# An antibody Fv against ribosome-binding factor A

The target was ribosome-binding factor A from the Patescibacteria group.

Target sequence: MNYRPLRVANLIRDELSQLILRGMEFSGALVTVTEVVVDKKLEGAAVKVSILPSGKALDALRALKNNEKRLQRELGRKLNIRPMPKIHFELDRGPEKAAGVEKLLLGG

Starting Fv, numbered sequentially along each chain: VH: QVQLVQSGAEVKKPGASVKVSCKASGYFFKYYLINWMRQAPGQGLEWMGWIFPFVDLPKYADKFQGRVTFTLDTSISTAYMELSRLRSDDTAVYYCARQDLQRNIAIDYWGQGTLVTVSS VL: DVVMTQSPLSLPVTLGQPASISCRSSQSLVSSSGNTFLHWYLQKPGQSPQLLIYKVSNRFSGVPDRFSGSGSGTDFTLKISRVEAEDVGVYYCMQNDFSSATFGQGTKLEIK

In silico complex, binder last:
Amino acid sequence: MNYRPLRVANLIRDELSQLILRGMEFSGALVTVTEVVVDKKLEGAAVKVSILPSGKALDALRALKNNEKRLQRELGRKLNIRPMPKIHFELDRGPEKAAGVEKLLLGG
Amino acid sequence: QVQLVQSGAEVKKPGASVKVSCKASGYFFKYYLINWMRQAPGQGLEWMGWIFPFVDLPKYADKFQGRVTFTLDTSISTAYMELSRLRSDDTAVYYCARQDLQRNIAIDYWGQGTLVTVSS
Amino acid sequence: DVVMTQSPLSLPVTLGQPASISCRSSQSLVSSSGNTFLHWYLQKPGQSPQLLIYKVSNRFSGVPDRFSGSGSGTDFTLKISRVEAEDVGVYYCMQNDFSSATFGQGTKLEIK
């Protein structure tokens, strides 16, 4: 297993989580980074996010995508990684789906 | 039957730390926030922050940033709050409580509270 | 910072009579999405707080229909149509978003 992409993914996940939490507001929604996958060449990073409640998902995802370049620059300033992978945000519906199943099984 | 059960009362000296546990049951622990609040004797409620178990992500109220740490043991559905460099004005009942992220958005089920007394 | 101000702070009420508690925020609680995350709690003597009303006017599970919430913007009200002995305690309003939560000072309701 190539260890370097995993280390870079962890660094990106940790720092990006803080940048989003401290530096962005999503009207009535909580946005969290659930997974970062960095390719072998360190050229791209897929950033999966959970957005709750789910009715806010599209608006919040759009806001994230509109800010990819800015977040990329802030991330580059804070991390000592060269090259810095390009980030792309994707929706992670896992937490939303799991919560929905729990309500059905528990009756509430 | 959602239930949050906290550890017992603690007596500490100024400068020490305290760690309060909160064991959750009756729901899927990872998909709800755990909030921490405190209530000084004869006073109102004060929010300290939350942690999201699914991603192990804490958020701290500005007042407590640098002194409080939220941690988890998801294998036993338990959250922890550690407050360091204790002062006499940290004497309070500390509560953990669940926050729903889909419907009510409120802090809906609370633990029984843990009295922490800080005295010299 | 949002400041939540309750009135009255002490509320003696005759059993069976109505009660009303006011909560005012220092800034509007209407989010850009139109939601208002204003909630009401009761802390009975010797107990932890329990949720009564969420998002202004929605009764939480198991809460009697004598409790109702209303309001908008900066002004919110909790009403109890007929006070019962089990309603004794301290009532708190609370606003939250995912960045913070703020409680009012509390209103102590007592049977006169």
């Amino acid at each position: 297993m190539n260890y370097r992409p995993l280390r870079v993914a962890n660094l990106i996940r940790d720092e990006l989580s803080q940048l989003i939490l401290r530096g962005m507001e999503f009207s009535g929604a909580l946005v969290t980074v659930t997974e970062v996958v960095v390719d072998k060449k360190l050229e791209g990073a897929a950033v999966k996010v959970s957005i709750l409640p789910s009715g806010k998902a599209l608006d919040a995802l759009r806001a994230l995508k509109n800010n990819e370049k800015r977040l990329q620059r802030e991330l580059g300033r804070k991390l000592n990684i060269r090259p810095m992978p390009k980030i792309h945000f994707e929706l992670d519906r896992g937490p939303e789906k799991a919560a929905g199943v729990e309500k059905l099984l528990l009756g509430g | 039957q959602v239930q949050l059960v906290q550890s017992g009362a603690e007596v500490k000296k100024p400068g020490a730390s305290v760690k309060v546990s909160c064991k959750a049951s009756g729901y899927f622990f990872k998909y709800y926030l755990i909030n921490w609040m405190r209530q000084a004797p004869g006073q109102g409620l004060e929010w300290m922050g939350w942690i999201f178990p699914f991603v192990d992500l804490p958020k701290y109220a500005d007042k407590f940033q640098g002194r409080v740490t939220f941690t988890l043991d998801t294998s036993i559905s338990t959250a922890y709050m550690e407050l360091s460099r204790l002062r006499s004005d940290d004497t309070a009942v500390y509560y953990c409580a669940r926050q729903d992220l889909q419907r009510n958005i409120a802090i809906d089920y609370w633990g029984q509270g843990t009295l922490v007394t800080v005295s010299s | 910072d949002v400041v939540m101000t309750q009135s009255p702070l002490s509320l003696p009420v005759t059993l069976g009579q109505p009660a009303s508690i006011s909560c005012r925020s220092s800034q509007s609680l209407v989010s850009s999405s139109g939601n208002t995350f204003l909630h009401w709690y009761l802390q009975k003597p010797g107990q932890s707080p329990q949720l009564l009303i969420y998002k202004v006017s929605n009764r939480f599970s198991g809460v009697p229909d004598r409790f109702s919430g209303s309001g908008s913007g900066t002004d919110f009200t909790l009403k109890i149509s007929r006070v019962e002995a089990e309603d004794v305690g301290v009532y708190y309003c609370m606003q939250n978003d995912f960045s913070s939560a703020t409680f009012g000072q509390g209103t102590k309701l007592e049977i006169k």

All structures and binding outcomes here were computed, and none was tested by experiment.

## Round 1. H:L57K

The first swap put lysine in place of the binder's H:Leu57, which lay against target Leu21 (H: and L: mark the heavy and light chains; target residues have no prefix). Against the starting baseline, H:L57K was predicted to leave a poorer binder and was dropped. No reliable pose emerged, but a charged side chain probably made a poor neighbour for the nonpolar Leu21.

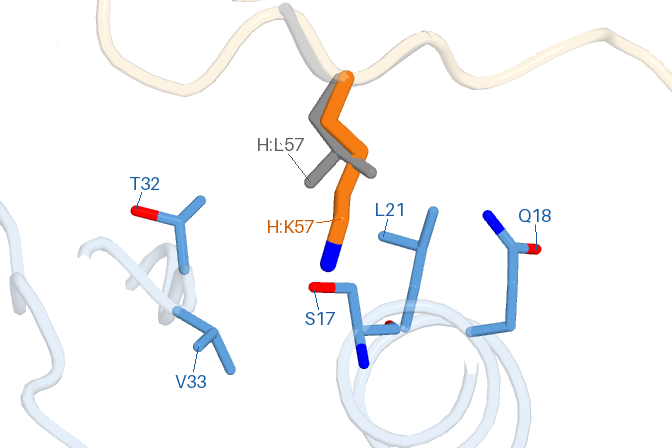
H:L57K laid onto the earlier pose near Gln18, Leu21 and Thr32, with the old side chain gray, the new one orange and target residues blue. Each close-up shows one of several predicted models, with close polar atoms joined by dashes; the text follows the consensus of the predictions, so the two can differ.

## Round 2. H:F28D/L:S99Y

H:Phe28 rested on Glu102, while L:Ser99 had no steady partner. With both swaps, the target was expected to be held more tightly, and the pair became the baseline.

L:Tyr99 packed against Leu21 and Leu30 and hydrogen-bonded to the backbone of Ala29 and Val31, whereas H:Asp28 only grazed Ala98. Elsewhere, L:Phe98 reached Pro53 and L:Ser32 lost a hydrogen bond to Ser27. Tyrosine, able to cover leucines while bonding to exposed backbone, was the likelier contributor, though neither swap was tested alone.

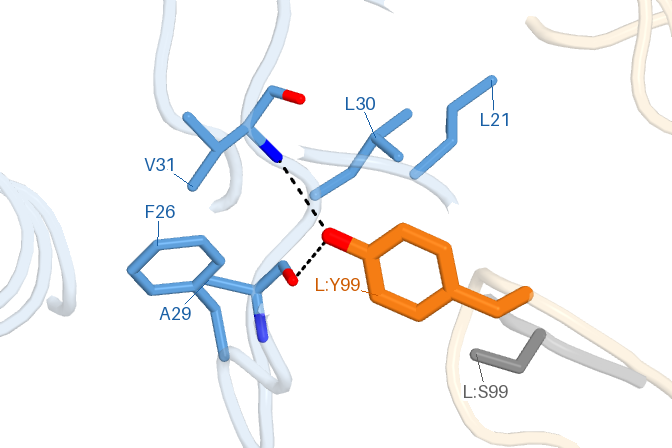
L:S99Y with target Leu21, Ala29, Leu30 and Val31.

## Round 3. H:F52S/L:N35D

H:Phe52 covered the strand residues Leu30 and Thr32, and L:Asn35 brushed Lys56. Predicted binding after H:F52S/L:N35D was weaker, so the baseline stood. Neither new residue kept a steady contact, and the pose shifted. Serine was probably too small and polar to replace the ring, although the aspartate may also have mattered.

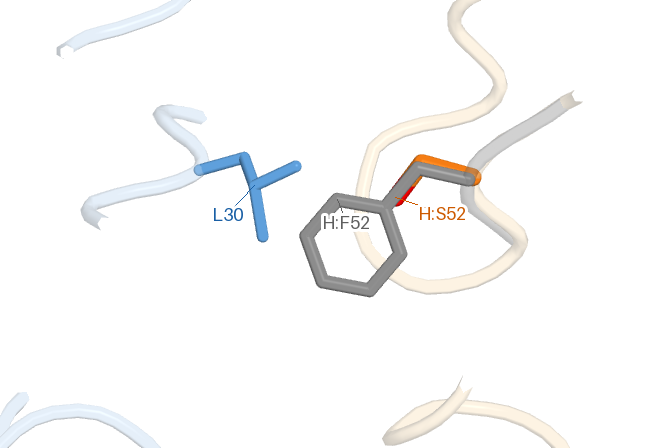
H:F52S near target Leu30, with the old binder laid onto the new pose.

## Round 4. H:K59L/L:S32F

H:Lys59 lightly touched Leu21, and the backbone of L:Ser32 hydrogen-bonded to Ser27. Modelled with the target, the double variant seemed a weaker binder and was set aside.

H:Leu59 found no steady partner and L:Phe32 only skimmed Asp92. The pose moved, parting H:Trp50 from Leu21 and breaking the bond from L:Tyr99 to the Val31 backbone. The added hydrophobic groups apparently found little to bury against.

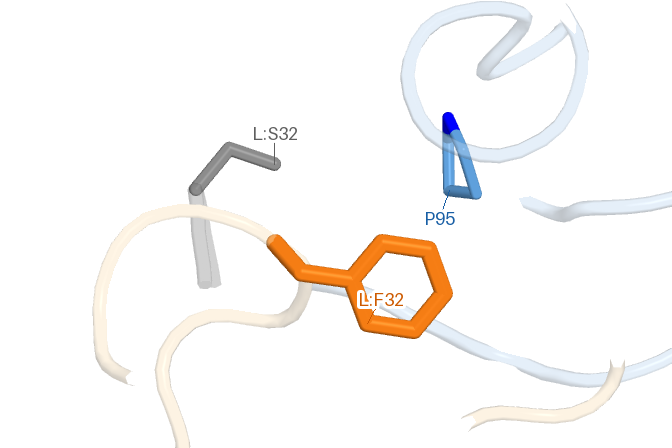
L:S32F near target Pro95, with the old binder laid onto the new pose.

## Round 5. H:L101I

H:Leu101, in CDR-H3, sat against Leu30 and Leu52. Relative to the baseline, its swap to isoleucine was predicted to give a poorer binder and was not kept. H:Ile101 retained Leu52 but lost Leu30, while H:Gln102 gained a contact with Lys103. The two side chains are isomers, so shape was the likely cause: branching nearer the backbone seemed to prevent bridging both target leucines.

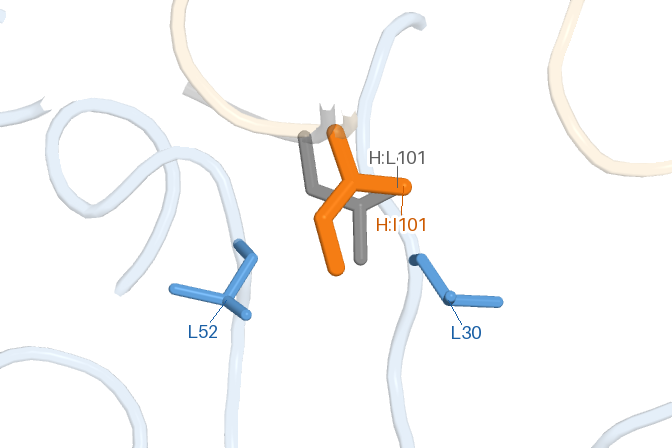
H:L101I with target Leu30 and Leu52.

## Round 6. H:Y31L/H:L101V

H:Tyr31 lay on the helical residues Pro95 and Ala98, and H:Leu101 spanned Leu30 and Leu52. With these swaps, the target was expected to be held more weakly, and the baseline remained.

H:Leu31 met Ala99 instead, and H:Val101 reached only Leu52. L:Ser32 and L:Ser33 gained hydrogen bonds to Ser27 and Lys56 respectively, but L:Phe98 left Pro53. Valine, β-branched like isoleucine, repeated the loss of Leu30, though either swap could have carried the cost.

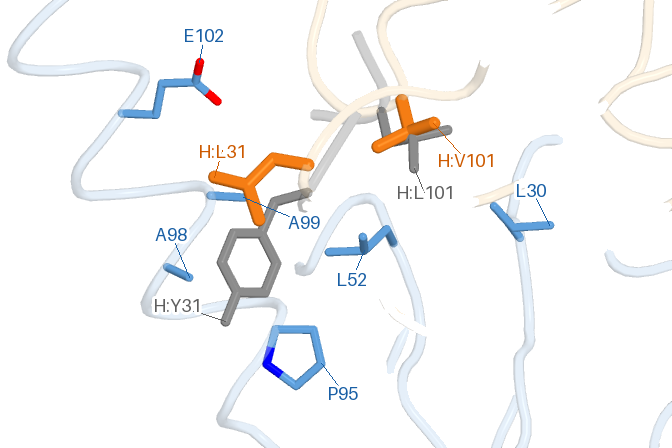
H:Y31L/H:L101V with target Leu30, Leu52, Pro95, Ala98 and Ala99.

## Round 7. H:F52G/H:K59R

The ring of H:Phe52 lay over Leu30 and Thr32, while H:Lys59 just reached Leu21. Computed binding after H:F52G/H:K59R was far weaker, and the pair was discarded. There was no dependable pose to interpret. Glycine plausibly left a gap over the strand and loosened CDR-H2, but the effect of arginine could not be separated.

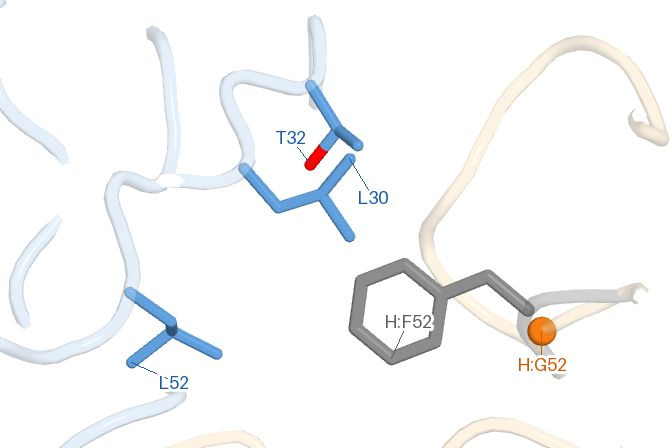
H:F52G laid onto the earlier pose, with target Leu30, Thr32 and Leu52.

## Round 8. H:Y32D/L:S31Y

In this baseline H:Tyr32 had no steady target contact, and L:Ser31 grazed Ser27. The modelled double variant appeared a far weaker binder and was not pursued. It could not be placed with confidence, and the sparse old contacts did not explain so large a loss. Aspartate may have been repelled by Glu102, to which H:Tyr32 had bonded in the starting design, or the new tyrosine may have crowded the Ser27 loop.

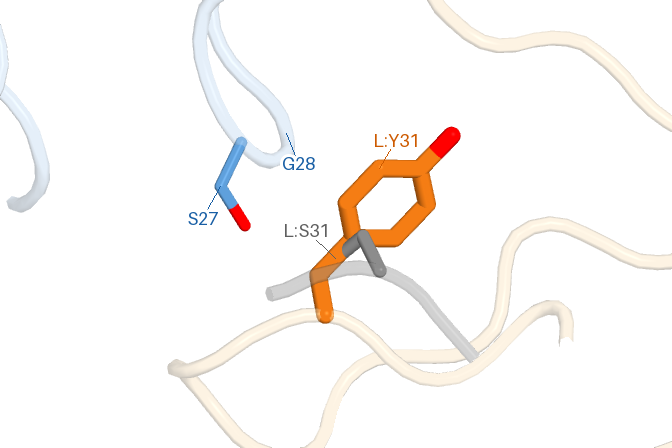
L:S31Y with target Ser27 and Gly28.

## Round 9. H:F54Y

This swap added a hydroxyl to H:Phe54, whose ring touched Thr34 and Pro95. Against the baseline, H:F54Y was predicted to make a better binder, and it was carried forward.

H:Tyr54 kept those contacts, added Ser50 and hydrogen-bonded to Asp92. H:Leu57 also reached Thr32, and H:Gln102 gained a hydrogen bond to Ser54. The hydroxyl probably helped by supplying a donor to a nearby carboxylate without sacrificing ring packing.

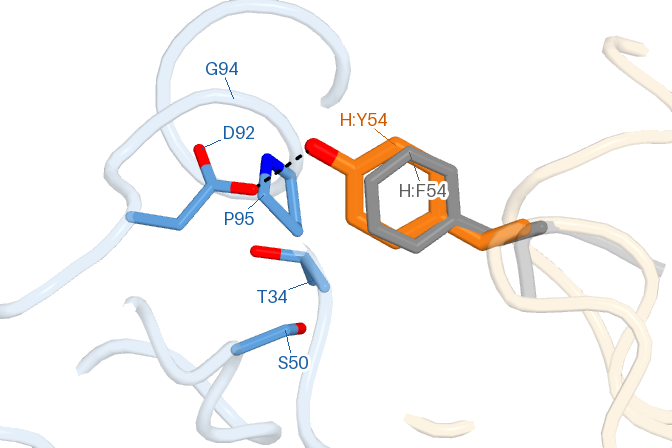
H:F54Y with target Thr34, Ser50, Asp92 and Pro95.

## Round 10. H:Y31L/H:Y54P

H:Tyr31 rested on Pro95 and Ala98, while H:Tyr54 engaged Thr34, Ser50, Asp92 and Pro95. With both rings replaced, the target was expected to be held far more weakly, so the tyrosines stayed.

Neither replacement made steady contact. H:Lys59 left Leu21, H:Gln102 lost Leu52 and a bond to Ser54, and L:Asp97 came close to the like-charged Glu25. Removing both rings from around Pro95 was the likely cause, and proline may also have distorted CDR-H2.

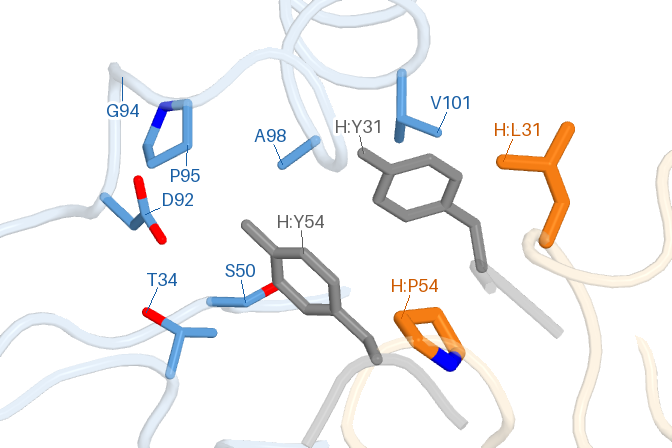
H:Y31L/H:Y54P with target Thr34, Ser50, Asp92, Pro95 and Ala98.

## Round 11. H:D28F/L:S32N

H:Asp28 had no steady partner, and L:Ser32 hydrogen-bonded to Ser27. Predicted binding after H:D28F/L:S32N was stronger, and this variant became the baseline.

The restored H:Phe28 lay along Ala98, Val101 and Glu102, with its backbone bonded to Glu102. L:Asn32 packed against Ser27 and bonded to it through the backbone, while H:Leu57 lost Thr32. A ring probably suited this partly nonpolar, acidic helix better than a carboxylate, although the gain belonged to the pair.

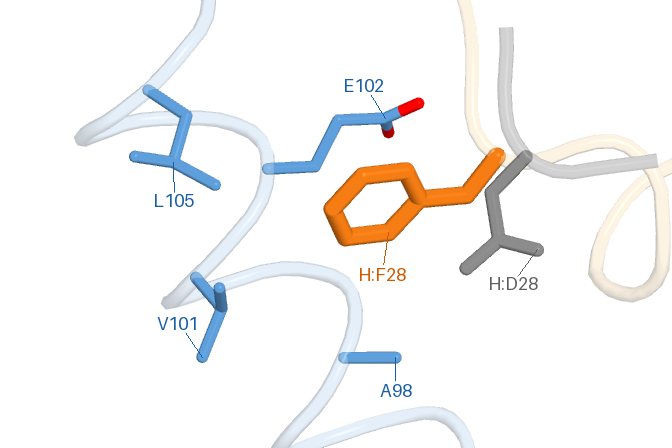
H:D28F with target Ala98, Val101, Glu102 and Leu105.

## Round 12. L:N32L/L:D97W

L:Asn32 held Ser27, whereas L:Asp97 made no lasting contact. In the modelled complex, the double variant seemed a weaker binder, and the baseline was retained.

L:Leu32 scarcely touched Ser27, and L:Trp97 settled on Ser27 and Gly28. L:Ser31 gained Ser27 and L:Tyr99 bonded to the Gly28 backbone, but L:Phe98 exchanged Gly28, Ala29 and Leu30 for Glu25. The bulky indole may have displaced a better-placed neighbour.

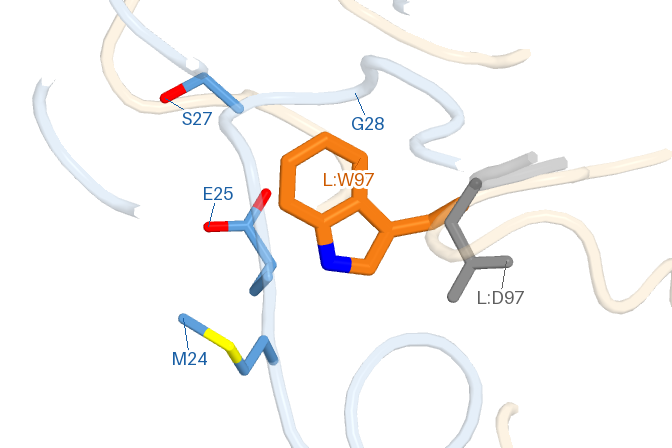
L:D97W with target Met24, Glu25, Ser27 and Gly28.

## Round 13. H:Q102L

H:Gln102 lay against Leu52 and hydrogen-bonded to both the backbone and side chain of Ser54. Compared with the baseline, H:Q102L was predicted to leave a poorer binder and was dropped. Leucine touched Ala99 instead, while H:Phe52 lost Leu52 and H:Tyr54 lost its packing on Ser50 and Asp92. The amide's hydrogen bonds, which leucine cannot supply, probably helped to seat the surrounding interface.

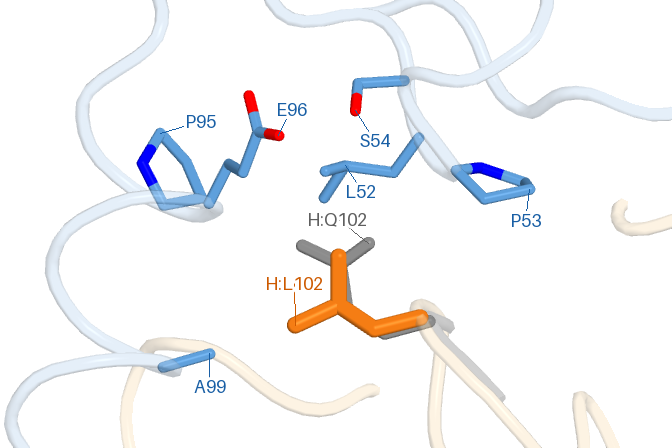
H:Q102L with target Leu52, Pro53, Ser54 and Ala99.

## Round 14. H:F28T/L:F98S

H:Phe28 covered Ala98, Val101 and Glu102, and L:Phe98 covered Gly28, Ala29, Leu30 and Pro53. Had these swaps been adopted, the predicted hold on the target would have been far weaker, so the baseline stood.

H:Thr28 kept only the backbone bond to Glu102, and L:Ser98 had no steady contact. H:Phe52 lost Leu52, H:Tyr54 its packing on Asp92, and L:Asn32 its bond to Ser27. Small polar residues apparently could not replace the broad aromatic faces, though each swap's share was unresolved.

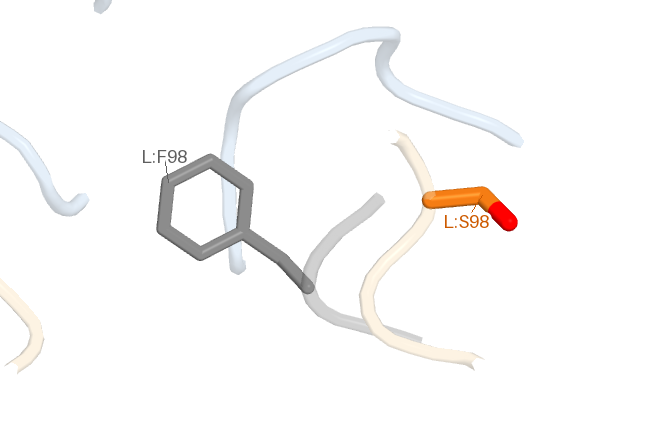
L:F98S with the old binder laid onto the new pose and no target residue close enough to draw.

## Round 15. L:S33D

L:Ser33 touched Lys56 and hydrogen-bonded to it. Computed binding after L:S33D was about the same, and serine was kept. L:Asp33 formed a salt bridge with Lys56 and a backbone bond to Ser27, while H:Leu57 reached Thr32 and H:Gln102 reached Ala99. The cost of stripping water from the charges may have cancelled their attraction.

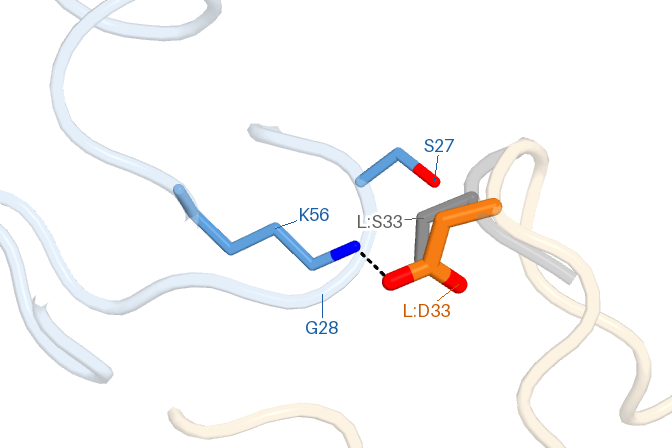
L:S33D with target Ser27, Gly28 and Lys56.

## Round 16. H:Y27F

H:Tyr27 made only glancing contact with Glu102 and Leu106. Modelled with the target, the H:Y27F variant seemed little different as a binder and was not adopted. Phenylalanine brushed the same residues, suggesting that the hydroxyl contributed little at this edge.

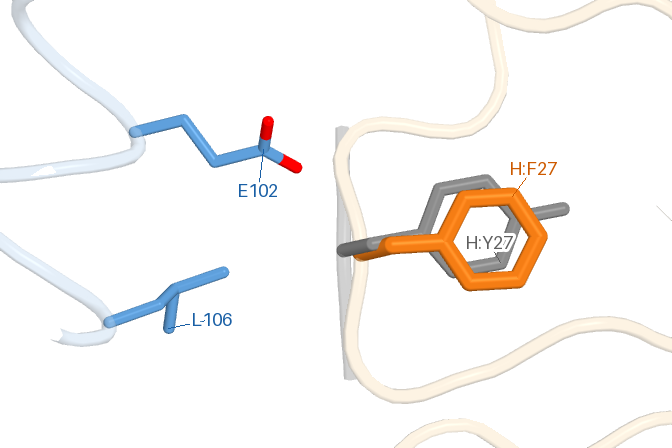
H:Y27F with target Glu102 and Leu106.

## Round 17. H:F52V/H:L101Y

H:Phe52 and H:Leu101 both pressed on Leu30 and Leu52, and the ring also touched Thr32. Against the baseline, the pair of swaps was predicted to leave a far poorer binder and was rejected. No trustworthy pose remained. Valine may have left a cavity while tyrosine overfilled the space beside it.

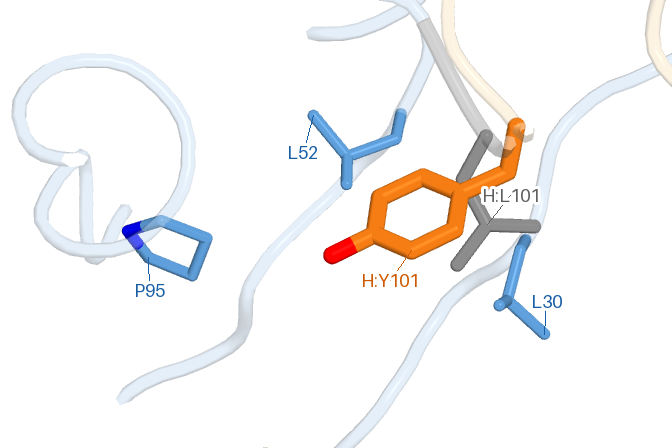
H:L101Y with target Leu30, Leu52 and Pro95.

## The final design

The best design was the baseline from round 11, predicted to bind far better than the start through a confidently modelled interface. It differed from the start by H:F54Y/L:S32N/L:S99Y.

Final sequence: VH: QVQLVQSGAEVKKPGASVKVSCKASGYFFKYYLINWMRQAPGQGLEWMGWIFPYVDLPKYADKFQGRVTFTLDTSISTAYMELSRLRSDDTAVYYCARQDLQRNIAIDYWGQGTLVTVSS VL: DVVMTQSPLSLPVTLGQPASISCRSSQSLVSNSGNTFLHWYLQKPGQSPQLLIYKVSNRFSGVPDRFSGSGSGTDFTLKISRVEAEDVGVYYCMQNDFYSATFGQGTKLEIK

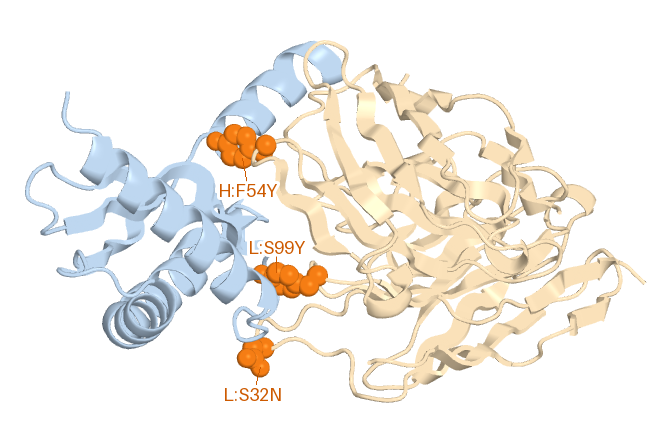
The whole final complex, with the target pale blue, the binder pale orange and side chains that differ from the start as orange spheres.

## What this target wants from a binder

The predictions favored closely fitted nonpolar cover over Leu21, Leu30 and Leu52, supplied by the rings of H:Trp50, H:Phe52, L:Phe98 and L:Tyr99 together with H:Leu57 and H:Leu101. On the helix from Pro95 to Glu102, the preferred design carried aromatics at H:Phe28 and H:Tyr31.

Polar groups were favored where they combined hydrogen bonds with packing: H:Tyr54 at Asp92, H:Gln102 at Ser54, L:Tyr99 at the Ala29 and Val31 backbone, and possibly L:Asn32 at Ser27. A salt bridge to Lys56 brought no clear benefit.

Single swaps argued against lysine at H:57, β-branching at H:101 and leucine in place of the amide at H:102. Paired swaps argued, less specifically, against shrinking the interface aromatics or adding bulky hydrophobic residues at L:31, L:32 and L:97, beside the Ser27 loop.